Fitting a minibinder to a helix and loop of a VOC domain protein

This site on a VOC domain-containing protein from Actinomycetes posed a mixed chemical problem. A helix displayed a greasy methionine among charged side chains, and the adjoining loop offered a tryptophan, a leucine and a glutamate. A binder had to cover the nonpolar surface while accommodating the polar groups around it.

The target sequence: MAGGRDPRTRLDALARRRQRMTVRGIDHVGVTVPDLDAATEFFARAFGAEVLYDTLPRAHGPKGGWATERRLGVPQGTAEVAVRMLRLPNGPGIELFEFSGPRQGGAALPCDLGWQHVALYVDDLDEALRMVMEAGGVWLSEPVPLPGPEAGERNRFAYCRTPWGGTVELLTYPDAQPYEKETDQRRWRP

The starting 64-residue minibinder: MARKRLTPATLRRYRRLARSFRDVVAGASPAEKRRMMRYLIRIMSPPGNRAHPRALRRAIEAEL

In silico complex, binder last:
Amino acid sequence: MAGGRDPRTRLDALARRRQRMTVRGIDHVGVTVPDLDAATEFFARAFGAEVLYDTLPRAHGPKGGWATERRLGVPQGTAEVAVRMLRLPNGPGIELFEFSGPRQGGAALPCDLGWQHVALYVDDLDEALRMVMEAGGVWLSEPVPLPGPEAGERNRFAYCRTPWGGTVELLTYPDAQPYEKETDQRRWRP
Amino acid sequence: MARKRLTPATLRRYRRLARSFRDVVAGASPAEKRRMMRYLIRIMSPPGNRAHPRALRRAIEAEL
Repeated sequence: MAGGRDPRTRLDALARRRQRMTVRGIDHVGVTVPDLDAATEFFARAFGAEVLYDTLPRAHGPKGGWATERRLGVPQGTAEVAVRMLRLPNGPGIELFEFSGPRQGGAALPCDLGWQHVALYVDDLDEALRMVMEAGGVWLSEPVPLPGPEAGERNRFAYCRTPWGGTVELLTYPDAQPYEKETDQRRWRP
Repeated sequence: MARKRLTPATLRRYRRLARSFRDVVAGASPAEKRRMMRYLIRIMSPPGNRAHPRALRRAIEAEL
């Protein structure tokens, strides 16, 4: 064997080539909102979102019943009032749901089990925070440095809330991140 | 360049921000409160004639 290549590296490459990829990435994120039209306006003003299409236009009337309840895993008597797909300038879609029904809790706190937040990459963190607050969002803190493996002089983040209490992270990382020295894998970037 | 008039909608937004700010800085030192207030006023007052930084400061100070 000329060349001195590591047999493990060669075997790993062959194995990866044969692996089937089932998941290709996040297609969209679903968000339950109290008022779909007001939420659309918030995402448009804060993040430049645009309506891509309505899956369930409000004018068609609510969609409920046993089949809907089982498909979505929602309590009996819950109905979809309106459903809308938004697109951001880049990346996965945001799907808005408005429900009616006898059992609906308020927004989950970040410490509650479940999906905690969505992170949006921005070029100017101060400007992005201003846009959120002008659109009716809730300020939580000034930007702080990204931690540990993500750290860099200009790598920063801030959490905020939507008007209905959903948690959003805004972040930017123009500087190289320490984790990049430990692996050849990279984060998805918008 | 004439300053844009302070609208009722902008004032309502400033009052909401001030209440949120009060809750965020509860328990912070006076120096930390001042630093954070300066940050919030700065980002809400981009260059141009649309911002009312003194009105925002007044709204914040009324909540502290």

All structures and outcomes here were computed rather than measured, with each verdict on binding drawn from a predicted interface. Residues numbered above 100 belong to the target, and the others to the binder. Each variant was built from the best design so far, the incumbent, and compared with it.

1. R16->L and M36->R were made together. R16, in the binder's first helix, had grazed target G136, while M36, in the second, had rested against W139. The prediction was that binding went down. L16 found no lasting partner, and R36 stayed against W139 while forming a salt bridge to E142. A charge beside the tryptophan may have cost more than that bridge repaid, though either swap could have been responsible.

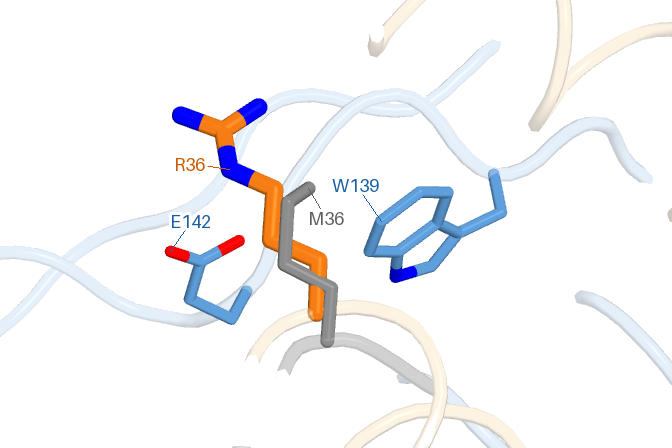
M36->R beside target W139 and E142, with the old side chain gray, the new one orange and target residues blue. Each close-up shows one of several predicted models, with close polar atoms joined by dashes; some don't hold up in repeat predictions, and the text doesn't count them.

2. M44->Y replaced a second-helix methionine lying against target R130 and M133. With this swap, recognition of the target was predicted to deteriorate sharply. Y44 kept both neighbors and hydrogen-bonded to E134, and binder R13 gained a salt bridge to E134. These added contacts did not explain the loss.

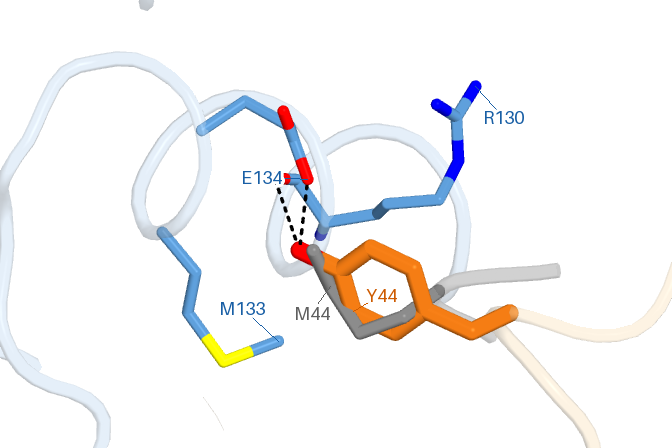
M44->Y with target R130, M133 and E134.

3. M44->F put a ring without a hydroxyl in the same place, against R130 and M133. This variant probably bound worse, according to the model. F44 also reached E134. Since both aromatic swaps lost ground, the spot seemed to suit a slim, flexible chain better than a rigid ring.

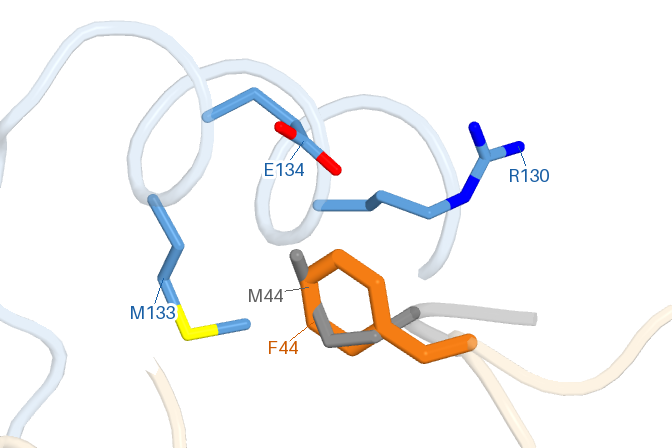
M44->F with target R130, M133 and E134.

4. L17->G and V24->A trimmed the first helix, where L17 had touched target M133 and V24 had met W139 and L140. The pair was expected to lower affinity. A24 retained its partners, but G17 scarcely reached M133, and binder L40 lost contact with it too. Uncovering the methionine was a plausible cost, as was glycine's tendency to loosen helices.

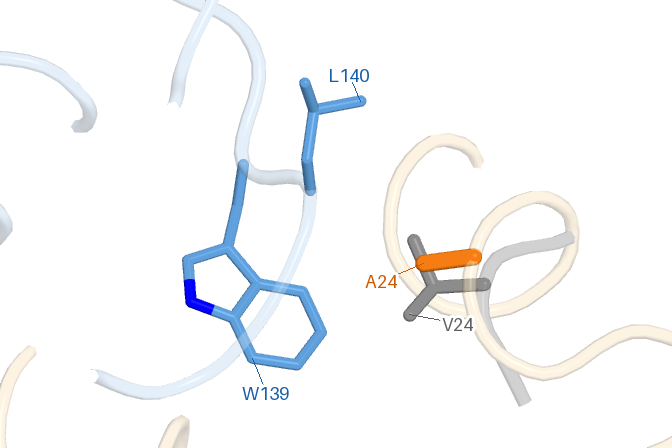
V24->A with target W139 and L140.

5. R13->K and V24->T changed first-helix residues that had leaned on target E134 and on W139 and L140, respectively. Predicted affinity rose above the incumbent's, and both swaps were carried forward. K13 formed a salt bridge with E134, T24 hydrogen-bonded to the W139 backbone while still touching L140, and binder R16 gained a bond to the M133 backbone. Threonine offered valine's shape with a hydroxyl, an apparent match for accessible loop backbone, but neither swap could be credited alone.

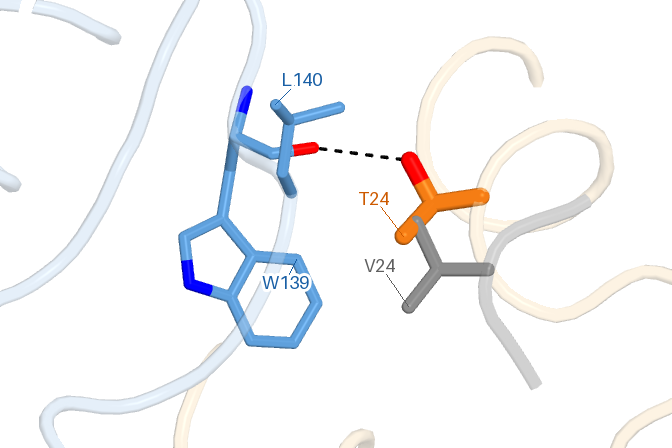
V24->T with target W139 and L140.

6. R16->S came with Y39->F. R16 had bonded to the M133 backbone, and Y39, in the second helix, had hydrogen-bonded to D126 while nestling among L129, W139, E142 and P143. The computed call was weaker binding. F39 kept the ring contacts without the hydrogen bond, and S16 made no stable contact. Either missing polar link could have mattered.

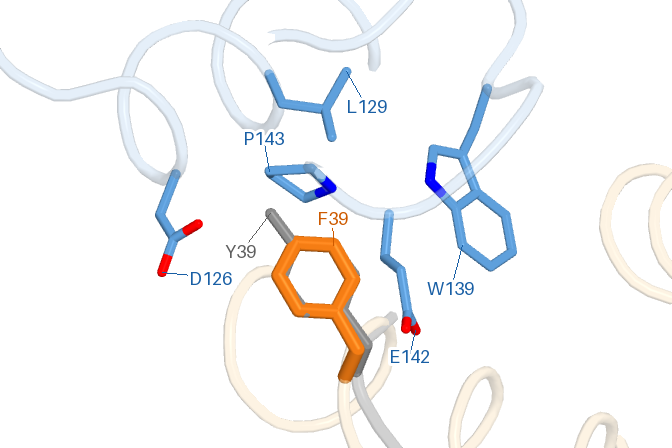
Y39->F among target D126, L129, W139, E142 and P143.

7. S20->N lengthened a first-helix residue that had only brushed target V138 and W139. Once it was made, modelled recognition improved, and N20 joined the incumbent. The asparagine settled against both residues and hydrogen-bonded to the W139 backbone, while binder R16 and T24 gained contact with G136 and W139, respectively. The amide probably spanned a gap too wide for serine.

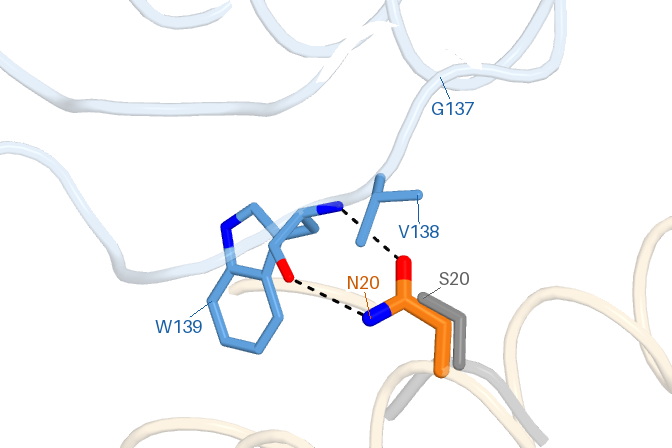
S20->N with target G137, V138 and W139.

8. T24->N was paired with Y39->F. T24 had touched W139 and L140 and bonded to the W139 backbone, and Y39 had bonded to D126. By prediction, this variant probably bound worse. N24 bonded to the backbone of both loop residues, but neither it nor N20 still lay snugly against W139. F39 again lacked the bond to D126, which made the missing hydroxyl a recurring suspect without isolating it.

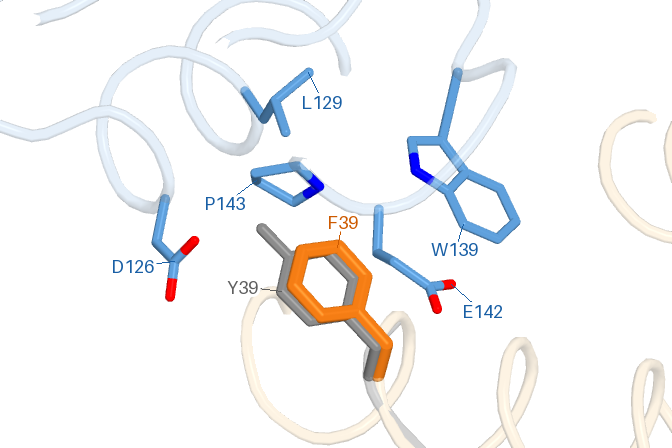
Y39->F with target D126, L129, W139, E142 and P143.

9. I43->V shortened a second-helix residue that had contacted target D126 and M133 and bonded to R130 through its own backbone. The swap was expected to leave affinity about intact, so the incumbent kept I43. V43 sat against D126 and R130, suggesting that a slightly smaller branched hydrocarbon could serve here.

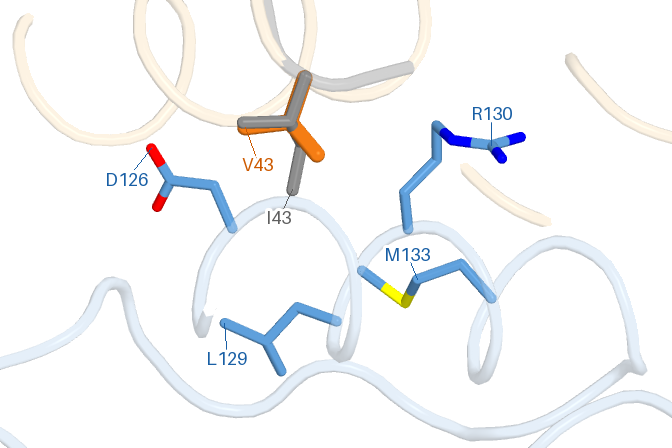
I43->V with target D126, L129, R130 and M133.

10. T24->L and R35->A removed the threonine bonded to the W139 backbone and a second-helix arginine paired with target E142. Modelled affinity sank below the incumbent's. L24 touched W139 and L140 without a hydrogen bond, A35 had no lasting contact, and binder N20 lost its hold on W139. Extra nonpolar bulk apparently could not replace these polar links to the loop.

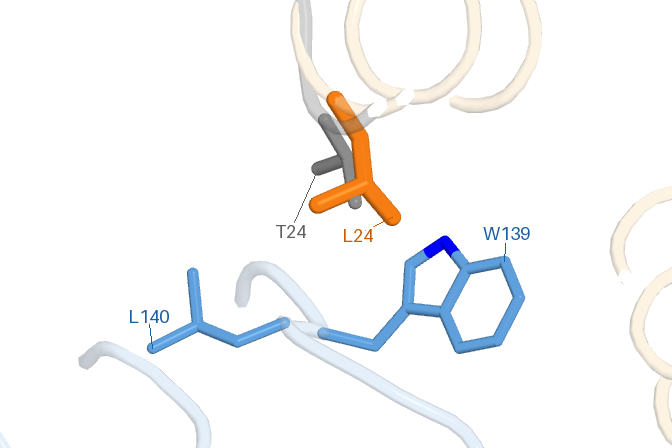
T24->L with target W139 and L140.

11. Y39->W and M44->Y enlarged the tyrosine bonded to D126 and the methionine lying along R130, M133 and E134. The predicted verdict was a steep fall in binding. W39 still hydrogen-bonded to D126 and Y44 bonded to E134, but binder N20 let go of W139. Y44 had fared badly alone, so it may have explained much of the drop, leaving the tryptophan's share unknown.

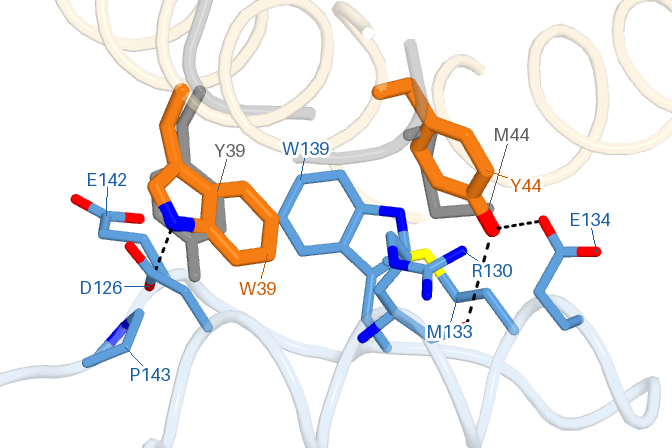
Y39->W and M44->Y with target D126, R130, M133, E134, W139, E142 and P143.

12. L17->F and N49->K altered the leucine on target M133 and a binder loop residue with no settled partner. With both in place, recognition was predicted to improve, and this variant became the incumbent. F17 covered M133 and E134, while binder I43 traded M133 for L129 and P46 met R130. K49 sat near the like-charged R130, hardly an obvious benefit. The broader ring was thus the likelier contributor, though it was never tested alone.

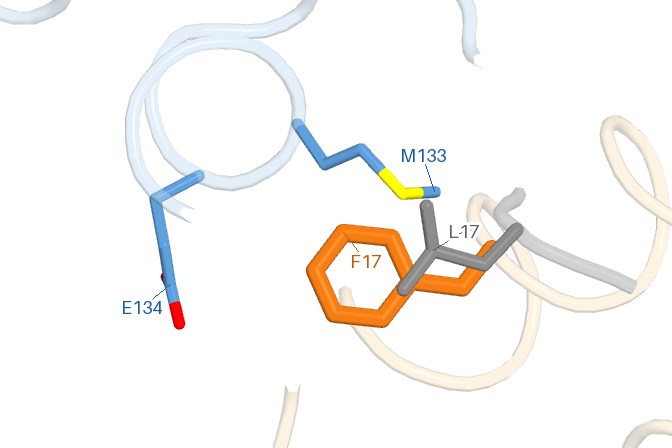
L17->F with target M133 and E134.

13. I43->Y and K49->Y replaced the isoleucine resting on D126 and L129 and the lysine near R130. In the model, this variant probably bound far worse. Y43 hydrogen-bonded to the target helix's backbone and Y49 to E134, but binder Y39 lost contact with L129. A large ring at position 43 may have crowded the helices despite its new bonds.

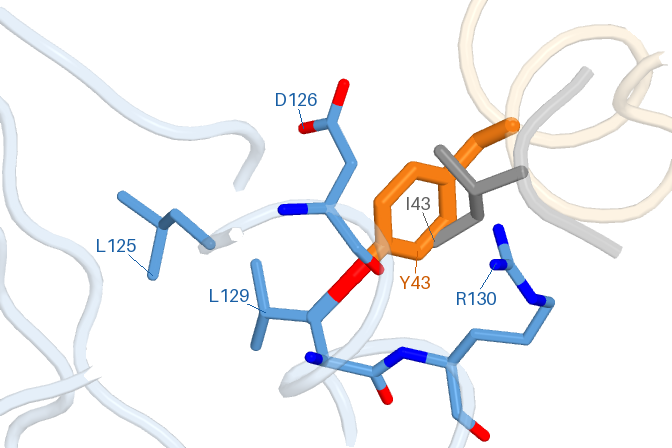
I43->Y with target L125, D126, L129 and R130.

14. T24->E and I43->D put acids where T24 had met W139 and L140 and I43 had met D126 and L129. These swaps were expected to lower affinity greatly. The binder could not be placed reliably, so its new contacts were unknown. Burying carboxylates against nonpolar residues, with one also beside the acidic D126, was a plausible cause.

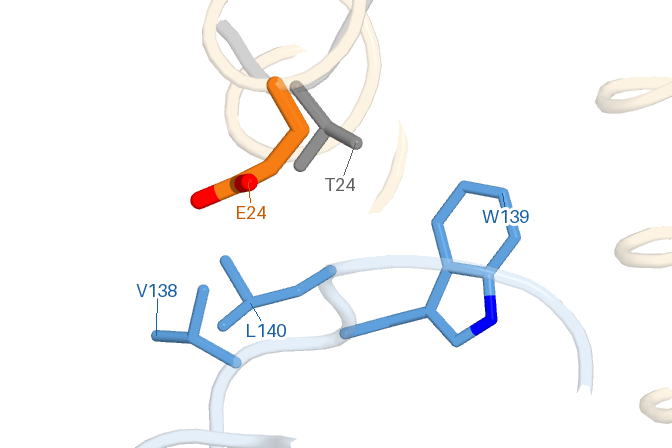
T24->E, overlaid on the earlier design's pose, with target V138, W139 and L140.

15. Y39->L removed the ring that had bonded to D126 and touched L129, W139, E142 and P143. Computed affinity fell below the incumbent's. Of those partners, L39 retained only E142. Leucine seemed to lack the reach and polar tip needed to bridge the target's helix and loop.

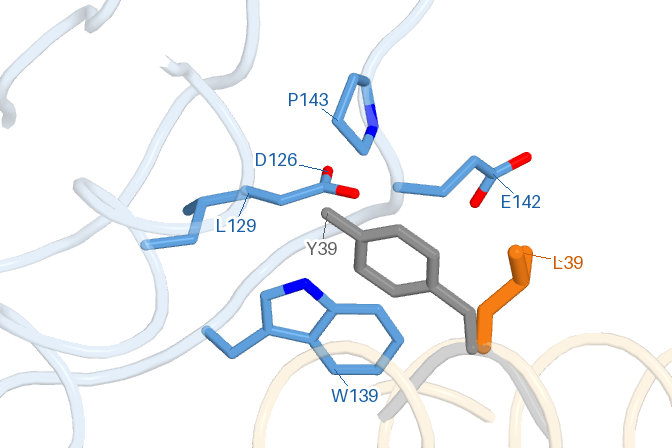
Y39->L with target D126, L129, W139, E142 and P143.

16. K49->Y, now on its own, replaced the lysine close to target R130. The call on predicted binding was essentially flat, and K49 stayed. Y49 lay against R130 and hydrogen-bonded to E134 without evident benefit. This tolerance pointed to I43->Y as the main liability in variant 13.

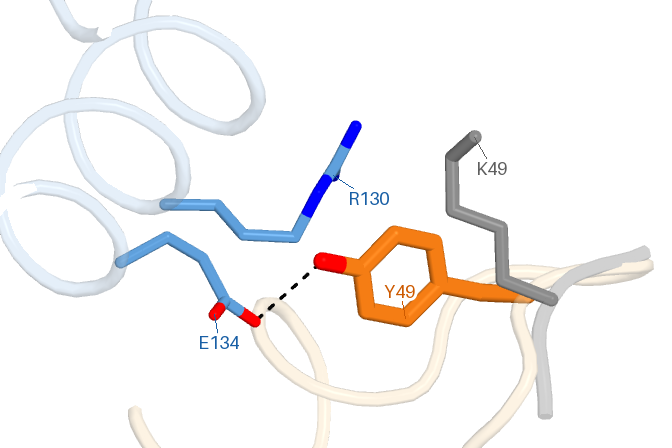
K49->Y with target R130 and E134.

17. N20->I and T24->N changed the residues bonded to the W139 backbone, which had also touched V138 and L140, respectively. With these swaps, recognition was predicted to deteriorate. I20 met M133 and V138 but could not supply the hydrogen bond, while N24 kept its backbone bond but no longer nestled against W139. Loosening the hold on W139 was the likely cost, though the swaps were not separated.

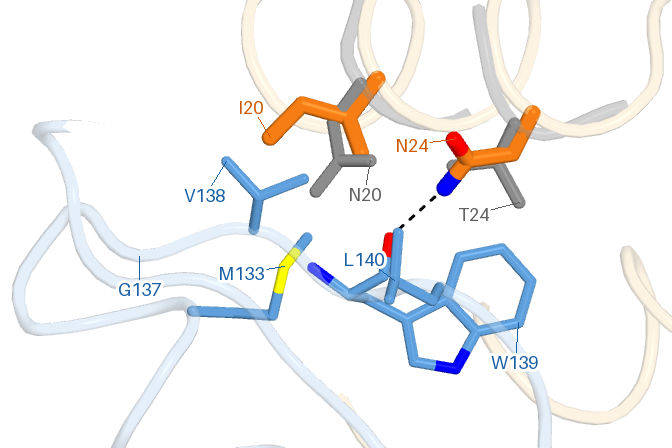
N20->I and T24->N with target M133, G137, V138, W139 and L140.

The best design overall was variant 12, carrying R13->K, L17->F, S20->N, V24->T and N49->K. It was predicted to bind far better than the start, with a confidently modelled interface.

Its sequence: MARKRLTPATLRKYRRFARNFRDTVAGASPAEKRRMMRYLIRIMSPPGKRAHPRALRRAIEAEL

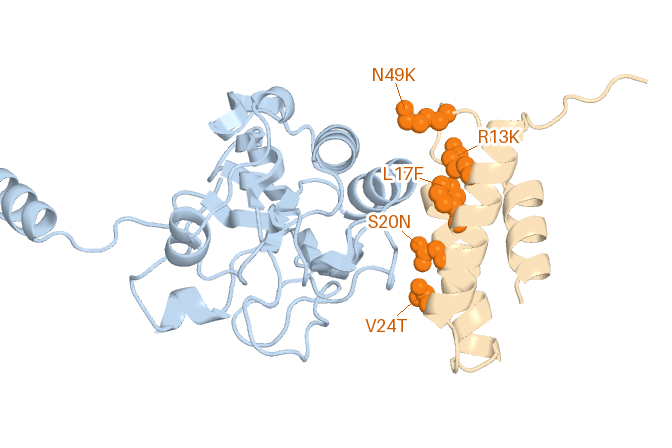
The whole final complex, with the target pale blue, the binder pale orange and side chains that differ from the start as orange spheres.

Against this target, the predictions favored compact polar side chains at binder positions 20 and 24, asparagine and threonine, that bonded to the W139 backbone while fitting closely against the loop. F21 and M36 gave that tryptophan nonpolar cover. Along the target helix, the favored design placed phenylalanine at 17 and flexible methionine at 44 over M133, with a branched hydrocarbon at 43. Tyrosine at 39 joined helix to loop, and R16 reached the M133 backbone. Around this core, K13, R35 and R42 paired with target E134, E142 and D126, while position 49 appeared tolerant.

The predictions disfavored aromatic rings at 44, leucine at 39 and, by inference, tyrosine at 43. Paired swaps also cautioned against acids at 24 and 43, glycine at 17, and removal of the hydroxyl at 39. Added contacts alone were a poor guide, since several variants gained hydrogen bonds and still lost predicted affinity.